The target is a PAS domain-containing protein from Ferrovibrio, and the sequence shown may be only one domain of it. PAS domains are widespread sensory modules, many of which bind small molecules or partner proteins. The site considered here is a mostly greasy patch of leucine, valine, proline and phenylalanine, built from helix, strand and loop, with basic and acidic residues around it. The binder is a 71-residue minibinder with three helices, the second of which lies across the patch. Every structure and every outcome below was computed, with changes in binding judged by a structure prediction model's confidence in the interface and never by a laboratory measurement.

Target sequence: MTFSPARHLVPLLRPPQANLDAAQAARHQAHYGLVRDFLDYYISIHPGDALPTRTVFDPTAIPRLLPNLVLAEVVHQPDIARPRFRIKVAGDEVVQAMRMPLNGRFLDEIANTNEPTARFPIETRHSVVENGCLIYRRGQPRMRFSLDYAEVEYVHCPLAEDGVTVDHIVSIIYYKALETVTG
Starting binder sequence: MSHFRTAEEMERYVREILRRLREAKEEDDDDDDDDDEIEEIVIRQLRTIIRFFLDEEEAKEVLKIIEEYLQ

Here is the predicted structure of the unmutated complex.
């Protein structure tokens, strides 16, 4: 009776060092320079004992990465255990790949517009929030319109203004075009 | 740490970048298309930066400065 669960008593959040270790491992795996450059920056702003804050994340330090950058807000709803993700900003390369406007829209609204495999991006973001740890992937695109691309490489990284509760996810997404001999 | 805390600070930054772009286009240089490509890249960067730092209503006001420049 004295052990009622309180919100602030989420029992075992993964230590932020696990996210820093994951970022360094992803940096080792990263193939494309744009993704490596993003991870170098993210590591450089990562405190050892806390997640990076959105306030510390400075897009003017990484201007060449901005076309492939996405910032999403983590939006909690009453009576729903899992949050929604609202795209605050998406770079032009990402908008081109999705072939629709993204700014200000929720991922679940985008996923419900004719995308056959759109649920995976949402589940990946849930994992980032729940574990406080980034997700890295390099592989084939999973969407049909991605037939224009040979490969995708991305990382979805947590940001937490209090150092522990993920409130934003900042991402870099690189789309490798299919090679052609001439334009 | 360098960041923009107000729409006013962002507005000054944006106006300065646009001023530099206009000066670069007015140089007696060759007339290749690279200057237009660079301008387009910088404009896209500015829009992303504005939206990153400011809320939607503040960003809308600062984005108007870019629209005026492009007219």
């Amino acid at each position: 009776m004295t052990f009622s669960p309180a919100r602030h008593l989420v029992p075992l959040l993964r230590p932020p060092q696990a996210n820093l270790d994951a970022a360094q491992a992803a940096r080792h795996q990263a193939h494309y320079g744009l993704v490596r450059d993003f991870l170098d920056y993210y590591i450089s702003i990562h405190p050892g004992d806390a997640l990076p804050t959105r306030t510390v994340f400075d897009p003017t330090a990484i201007p060449r990465l901005l076309p492939n950058l996405v910032l999403a807000e983590v939006v909690h709803q009453p009576d729903i255990a899992r949050p929604r993700f609202r795209i605050k900003v998406a770079g032009d390369e990402v908008v081109q790949a999705m072939r629709m406007p993204l700014n200000g829209r929720f991922l679940d609204e985008i996923a419900n517009t004719n995308e056959p495999t759109a649920r995976f991006p949402i589940e990946t973001r849930h994992s980032v929030v729940e574990n406080g740890c980034l997700i890295y992937r390099r592989g084939q695109p999973r969407m049909r319109f991605s037939l224009d691309y040979a490969e995708v490489e991305y990382v979805h990284c947590p940001l937490a203004e209090d150092g522990v509760t993920v409130d934003h996810i900042v991402s870099i997404i690189y789309y490798k075009a299919l090679e052609t001999v001439t334009g | 740490m360098s960041h923009f805390r107000t729409a006013e600070e962002m507005e000054r930054y944006v106006r300065e970048i646009l001023r530099r772009l206009r000066e670069a286009k007015e140089e007696d240089d060759d007339d290749d298309d690279d200057d237009d490509e660079i301008e387009e890249i910088v404009i896209r960067q500015l829009r992303t930066i504005i939206r990153f730092f400011l809320d939607e209503e503040e960003a809308k006001e600062v984005l108007k400065i870019i629209e005026e420049y492009l007219q």

On the target, P59, T60, P63, L66 and D92 sit in helices, L69, L71, R86, K88, V89 and V170 in strands, and R54, F57, D58 and N103 in loops. In the starting model, the binder's helix 2 ran T48, I49 and F52 along the greasy patch, with F52 reaching F57, P59, L71 and V89. R44 paired with D92 at one end, and E56, at the start of helix 3, paired with R86 at the other. The starting design was the first running best.

The first trial was R44F. R44, on helix 2, rested against the target's D92 and formed a salt bridge with it. The interface with the target after R44F was predicted to be plausibly less stable, so the starting design remained the running best. The model could not settle on a placement for F44, so there were no new contacts to read. The likely reason is charge: phenylalanine cannot pair with an acid as arginine does.

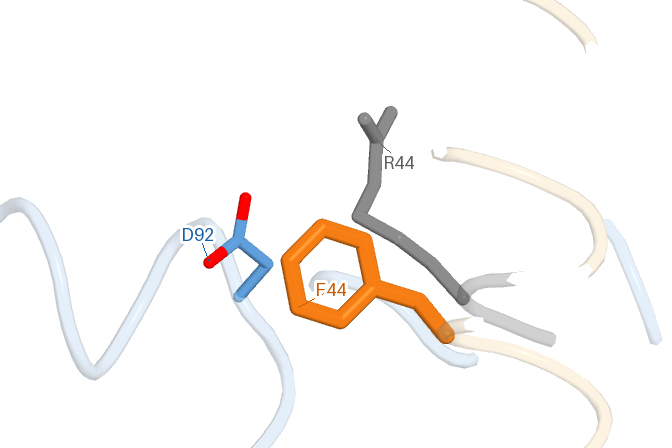
Close-up of R44F beside the target's D92, with the old side chain in gray, the new one in orange and the target's residues in blue. Only one of the repeated predictions is pictured each time, with dashes for its possible hydrogen bonds; only those that persist from model to model count as bonds in the text.

The next trial joined two mutations, F52L/E56W. F52 filled the middle of the greasy patch and its backbone hydrogen-bonded to R54, while E56 held its salt bridge with R86. Grafting F52L/E56W onto the running best was predicted to loosen its grip on the target, and the pair was dropped. Neither new side chain was placed with confidence. Leucine is smaller than phenylalanine and has no ring, and tryptophan has no charge to offer R86, but the trial could not say which change mattered more.

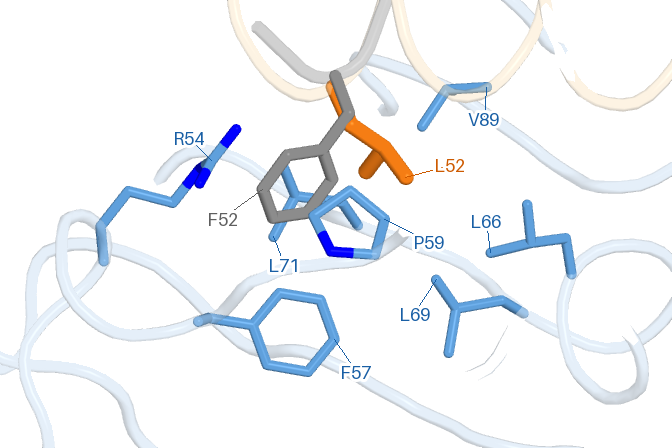
Close-up of F52L among the target's R54, F57, P59, L66, L69, L71 and V89.

T48V came next, alone. T48, midway along helix 2, rested against the target's L66 and V89. Given T48V, the variant was expected to surpass the running best in binding the target, and by a wide margin, so V48 was carried forward. V48 touched the same two residues. The gain probably came from polarity, since valine is about the size of threonine but puts no hydroxyl against two greasy side chains.

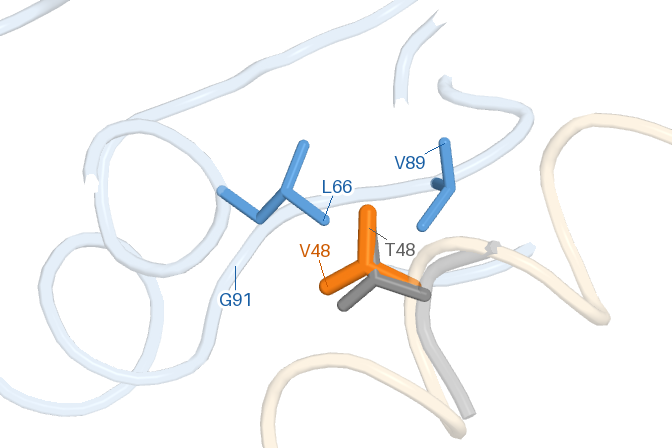
Close-up of T48V beside the target's L66, V89 and G91.

The following trial was R51N/E56D. R51, near the end of helix 2, hydrogen-bonded to K88 through its backbone and lay against V89 and N103; E56 still paired with R86. Predicted affinity after R51N/E56D stood level with that of the running best, which was kept. N51 retained the backbone bond and V89 but let go of N103, and D56 kept the salt bridge. That fits the chemistry, as a backbone bond can survive a change of side chain and aspartate carries the same charge as glutamate.

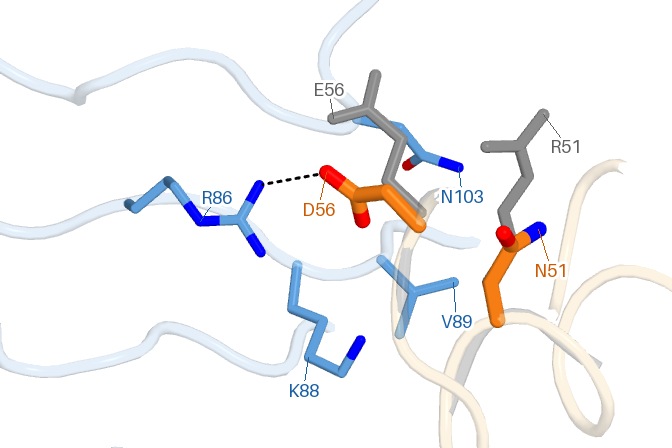
Close-up of R51N and E56D near the target's R86, K88, V89 and N103.

Q45F/I49M changed two neighbors on the same helix. Q45 hydrogen-bonded through its side chain to the backbone of P63 and touched P63 and L66, while I49 sat on T60 and L66. The Q45F/I49M variant was predicted to bind the target far worse, probably, and was not kept. F45 still met P63 and L66 but had lost the hydrogen bond, which its side chain cannot make. M49 moved onto P59 and T60, away from L66, and R51 lost both its backbone bond to K88 and its contact with V89. The two mutations could not be told apart.

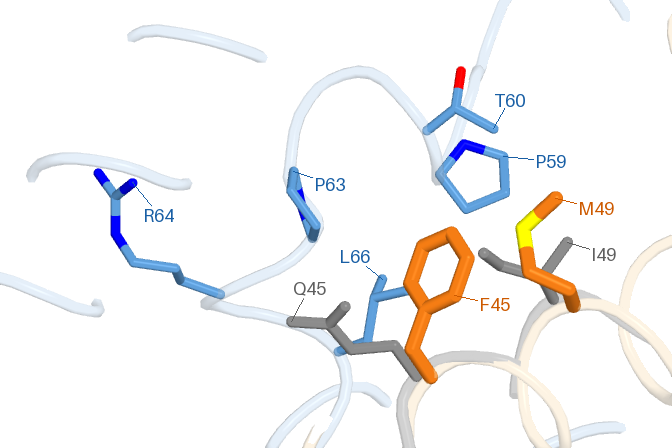
Close-up of Q45F and I49M against the target's P59, T60, P63, R64 and L66.

In the next trial, R5Q/F53Y, one mutation lay away from the target and one lay on it. R5, in the N-terminal loop, made no lasting contact, and F53, near the end of helix 2, rested on P59. The interface with the target after R5Q/F53Y was predicted to be plausibly more stable, and both mutations were carried forward. Yet Q5 still touched nothing for long and Y53 still rested on P59, so the contacts do not explain the gain or assign it to either change.

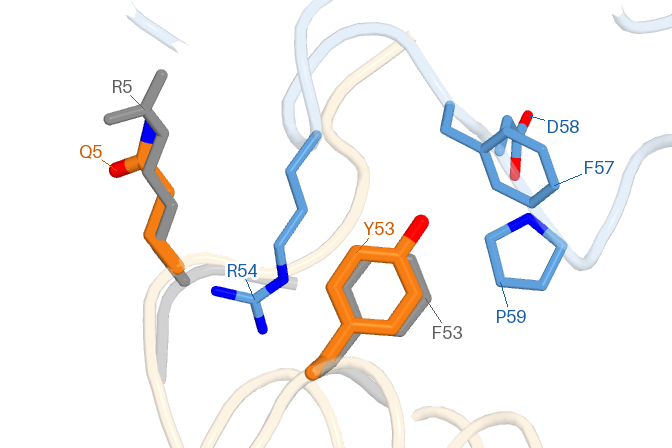
Close-up of F53Y and R5Q with the target's R54, F57, D58 and P59.

Y53K/E56D returned to position 53 and to the start of helix 3. Y53 touched only P59, and in this running best E56 had no steady partner on the target. Grafting Y53K/E56D onto the running best was predicted to improve its grip on the target, and this variant took over. K53 kept P59, its side chain hydrogen-bonded to the backbone of R54, T55 and F57, and its own backbone bonded to R54. D56 formed salt bridges with R86 and K88. F4 and Y13 now touched T60 and I49 reached P59, while R44 lost a salt bridge with E93 and R51 its contact with N103. New polar and charged pairings are the likely reason, though the credit is shared.

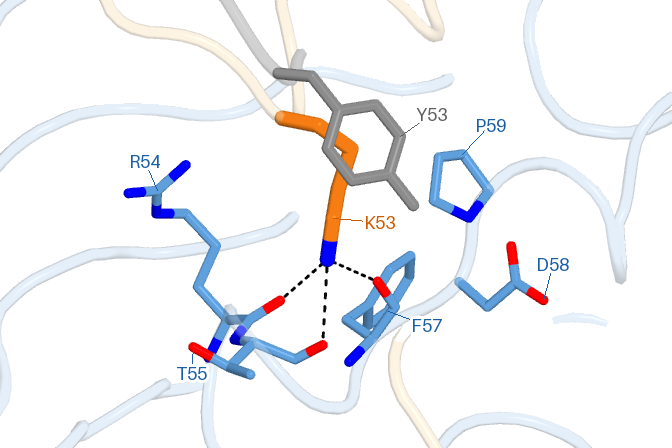
Close-up of Y53K near the target's R54, T55, F57, D58 and P59.

R51N/K53M then tested the new lysine together with the arginine beside the target's V89. R51 had its backbone bond to K88, and K53 had the hydrogen bonds just described. Given R51N/K53M, the variant was expected to equal the running best in binding the target, so nothing changed hands. N51 kept both of R51's contacts, but M53 kept only P59, and F4 slipped off T60 and F52 off R54. Methionine cannot make lysine's hydrogen bonds, so those bonds may count for less than they appear to.

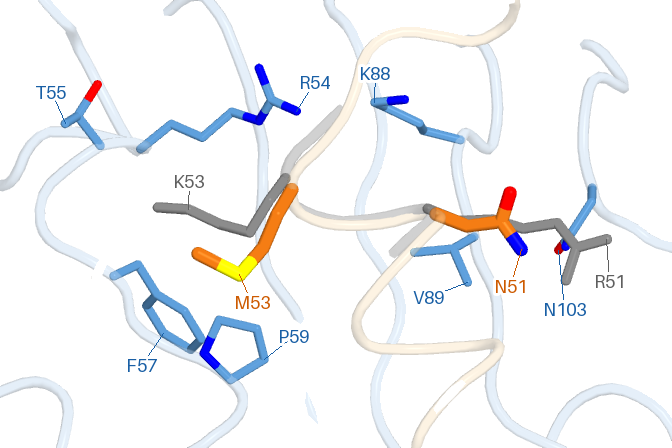
Close-up of K53M and R51N with the target's R54, T55, F57, P59, K88, V89 and N103.

D55N touched the loop between helices 2 and 3, where D55 only grazed the target's K88. Predicted affinity after D55N stood level with that of the running best, which stayed in place. N55 grazed K88 in the same way, and F52 lost its contact with R54. The mutation removed a negative charge near a lysine, but the contact was probably too slight for that to matter.

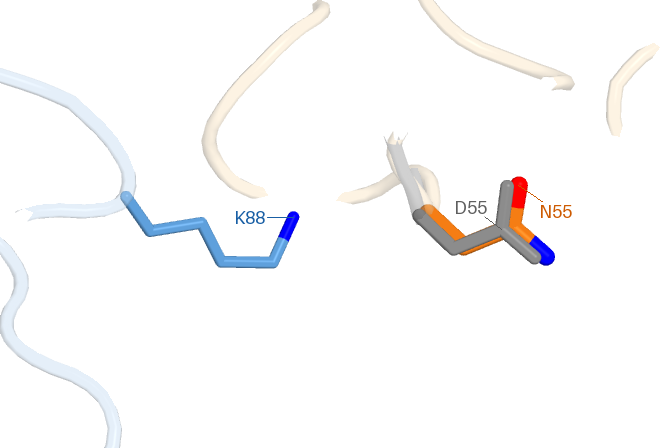
Close-up of D55N beside the target's K88.

R44N/F52W altered both the D92 pairing and the central aromatic. R44 held its salt bridge with D92, and F52 touched R54, F57, P59, L69, L71, V89 and V170. The R44N/F52W variant was predicted to bind the target worse, probably, and was set aside. N44 hydrogen-bonded to D92 without a charge of its own, and W52 touched everything F52 had. Elsewhere, K53 gained a salt bridge with D58 and R51 touched N103, but R51 left V89, and F4 and Y13 left T60. Tryptophan's extra bulk may have disturbed the fit, though the lost charge at 44 could equally be to blame.

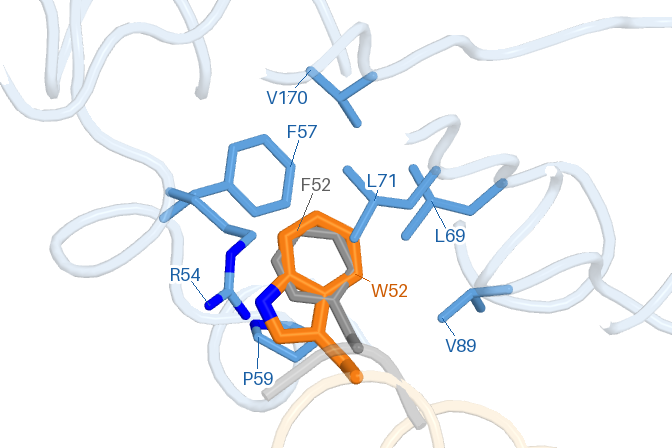
Close-up of F52W among the target's R54, F57, P59, L69, L71, V89 and V170.

I49L/L54M was another paired trial. I49 sat on P59, T60 and L66, and L54, in the loop after helix 2, hydrogen-bonded to K88 through its backbone. The interface with the target after I49L/L54M was predicted to be plausibly far less stable, so the running best stood. L49 lost L66, while M54 kept its backbone bond. R51 lost its own backbone bond to K88, and F4 and Y13 came away from T60. Leucine is as greasy as isoleucine but branches differently, so shape is a plausible cause, though L54M was never separated from it.

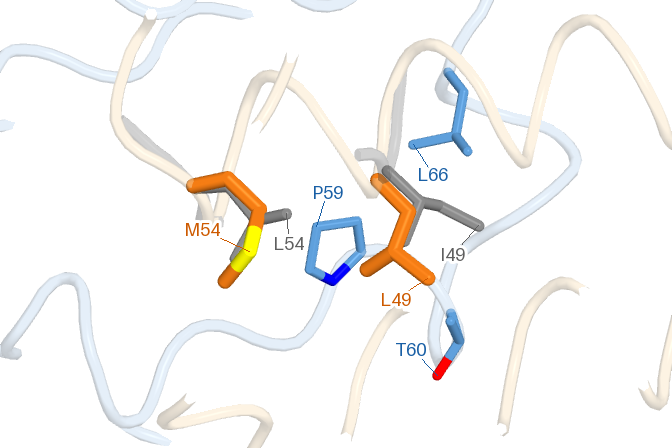
Close-up of I49L and L54M near the target's P59, T60 and L66.

H3D/R51N paired a change in the N-terminal loop with the asparagine already seen at 51. H3 hydrogen-bonded to the target's D58 and rested against it; R51 had its usual backbone bond to K88 and contact with V89. Grafting H3D/R51N onto the running best was predicted to leave its grip on the target unchanged, and neither mutation was adopted. D3 made no lasting contact, as expected of one acid facing another, while N51 kept what R51 had. The contact at position 3 seems to have added little.

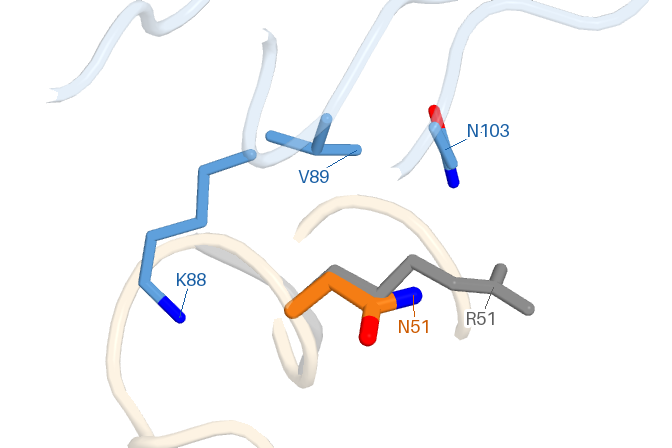
Close-up of R51N with the target's K88, V89 and N103.

R51N was then tried alone, against the same backbone bond to K88 and contact with V89. Given R51N, the variant was expected to equal the running best in binding the target, so R51 stayed. N51 kept both contacts. This isolated the position: the arginine's length and charge seem to contribute little here, probably because the hydrogen bond belongs to the backbone.

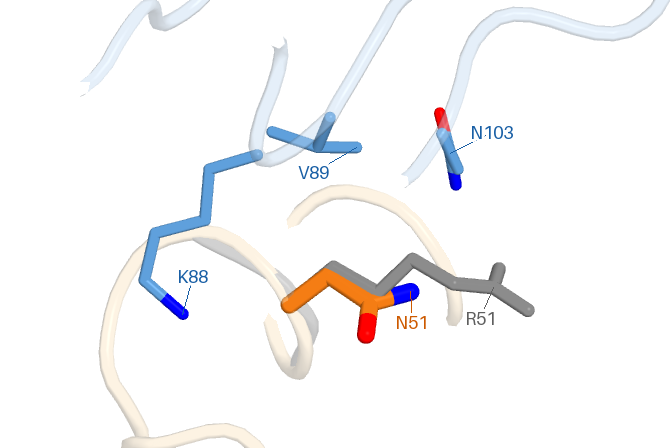
Close-up of R51N on its own beside the target's K88, V89 and N103.

E27A/R51N added a mutation in the long acidic loop between helices 1 and 2, where E27 had no steady contact with the target. R51 was as before. Predicted affinity after E27A/R51N stood level with that of the running best, which was retained. A27 also stayed clear of the target and N51 kept its two contacts. A residue that does not meet the target would be expected to have little direct effect.

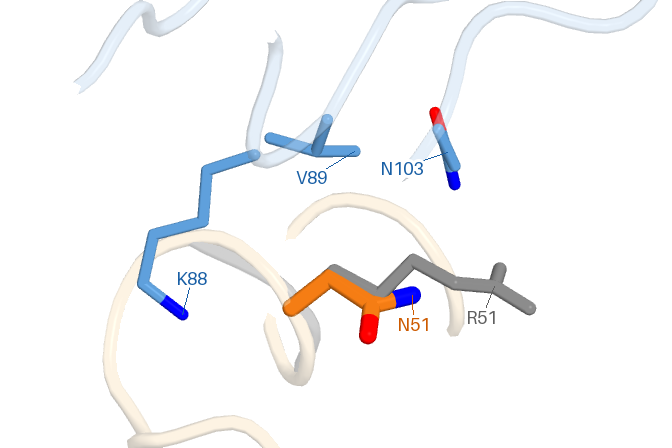
Close-up of R51N, from the E27A/R51N trial, by the target's K88, V89 and N103.

Q45I/F52W changed two residues facing the greasy patch. In this running best Q45 touched L66, and F52 had its full set of contacts. The Q45I/F52W variant was predicted to bind the target worse, probably, and was not carried forward. I45 moved from L66 to P63, and W52 lost V89. R44 swapped its salt bridge with D92 for one with E93, R47 paired with D92 instead, and F4 and Y13 left T60. The larger tryptophan may again have fitted poorly, but Q45I could have contributed.

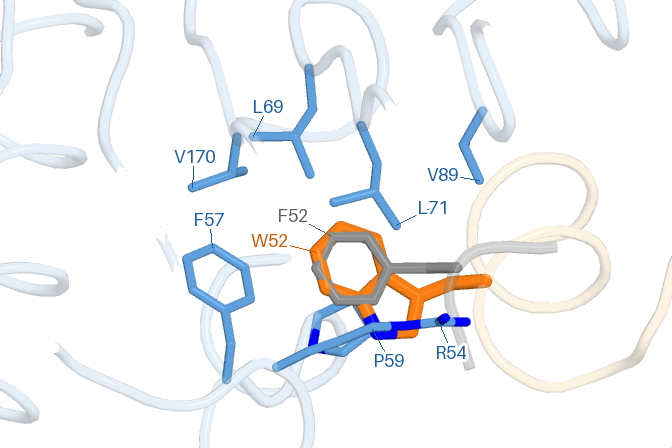
Close-up of F52W, from the Q45I/F52W trial, with the target's R54, F57, P59, L69, L71, V89 and V170.

S2P/R51N went back to the N-terminus. S2 hydrogen-bonded through its side chain to the backbone of T55 and rested on that residue, and R51 was unchanged from before. The interface with the target after S2P/R51N was predicted to be plausibly as stable as before, and the running best was kept. P2 could not replace the hydrogen bond, having no polar group in its side chain, and only brushed D58. N51 held its contacts. The bond at position 2 appears dispensable.

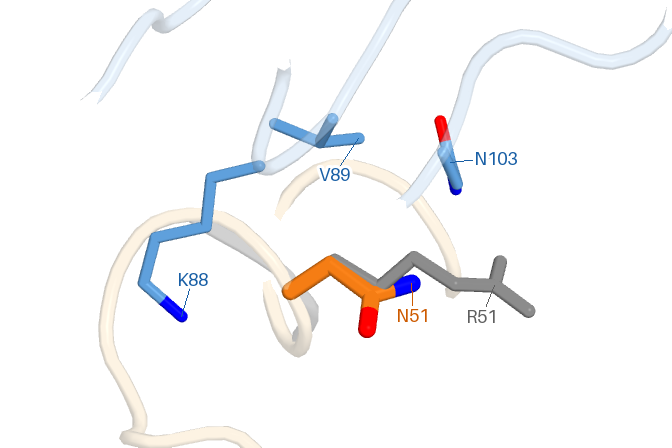
Close-up of R51N, from the S2P/R51N trial, near the target's K88, V89 and N103.

V48I revisited the middle of helix 2, where V48 rested on L66 and V89. Grafting V48I onto the running best was predicted to leave its grip on the target unchanged, so valine stayed. I48 kept both contacts and added G91. Isoleucine is just as greasy and only one carbon larger, which probably explains why the two were interchangeable.

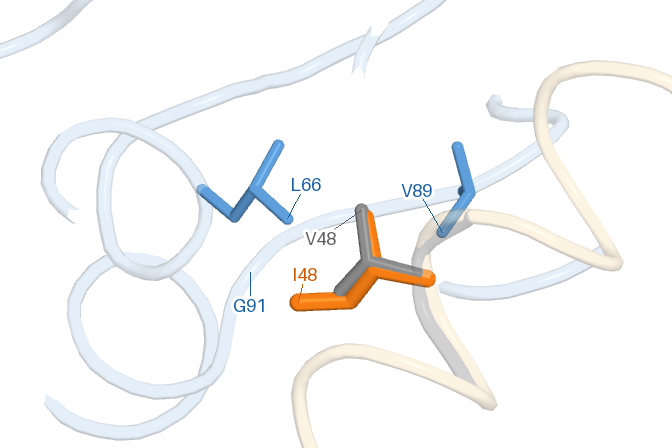
Close-up of V48I beside the target's L66, V89 and G91.

R51Y/F52W changed adjacent residues. R51 had its backbone bond to K88 and its contact with V89, and F52 its full set. Given R51Y/F52W, the variant was expected to fall far short of the running best in binding the target, and it was rejected. Y51 kept both contacts, but W52 lost R54 and V89, K53 lost its backbone bond to R54, and F4 and Y13 left T60. Two bulky rings side by side may have crowded the interface, but the trial could not divide the blame.

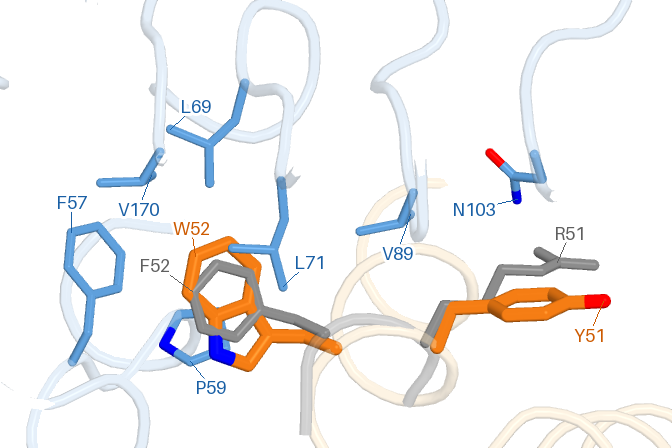
Close-up of F52W and R51Y with the target's F57, P59, L69, L71, V89, N103 and V170.

The best design overall was therefore the Y53K/E56D variant. It differs from the start by R5Q, T48V, F53K (by way of tyrosine) and E56D, and its predicted interface was confident and far better than that of the starting design.

Final binder sequence: MSHFQTAEEMERYVREILRRLREAKEEDDDDDDDDDEIEEIVIRQLRVIIRFKLDDEEAKEVLKIIEEYLQ

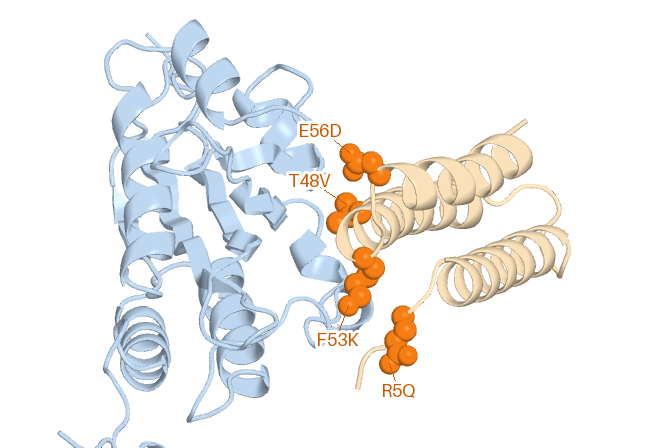
The whole final complex, with the target in pale blue, the binder in pale orange and the side chains that differ from the start as orange spheres.

The predictions favor a binder whose second helix lays a greasy, well-fitted face on this target, with charges at its edges. Position 48, over L66 and V89, wants a branched greasy side chain: valine was far better than threonine, and isoleucine was its equal. Position 52, in the middle of the patch, favors phenylalanine. Leucine and tryptophan both came out worse there, though always alongside another mutation. Position 49 favors isoleucine, since methionine and leucine each lost L66 in variants that fell far behind, again with partners. Position 45 is less certain, but neither phenylalanine nor isoleucine appeared in a variant that held level, so glutamine is the safer choice.

At the edges, position 44 wants a positive charge opposite D92. Phenylalanine alone was worse, and uncharged asparagine also fell short, though together with F52W. Position 56 suits an acid facing R86 and K88; aspartate served at least as well as glutamate, while tryptophan appeared only in a losing pair. Position 53 is more forgiving. Lysine arrived with a gain, but methionine held level without its hydrogen bonds. Position 51 accepts asparagine because its main bond comes from the backbone, and positions 2, 3, 27 and 55 also tolerated change. What the predictions advise against is a polar group at 48, extra bulk at 52, a reshaped side chain at 49, or the loss of the charge at 44.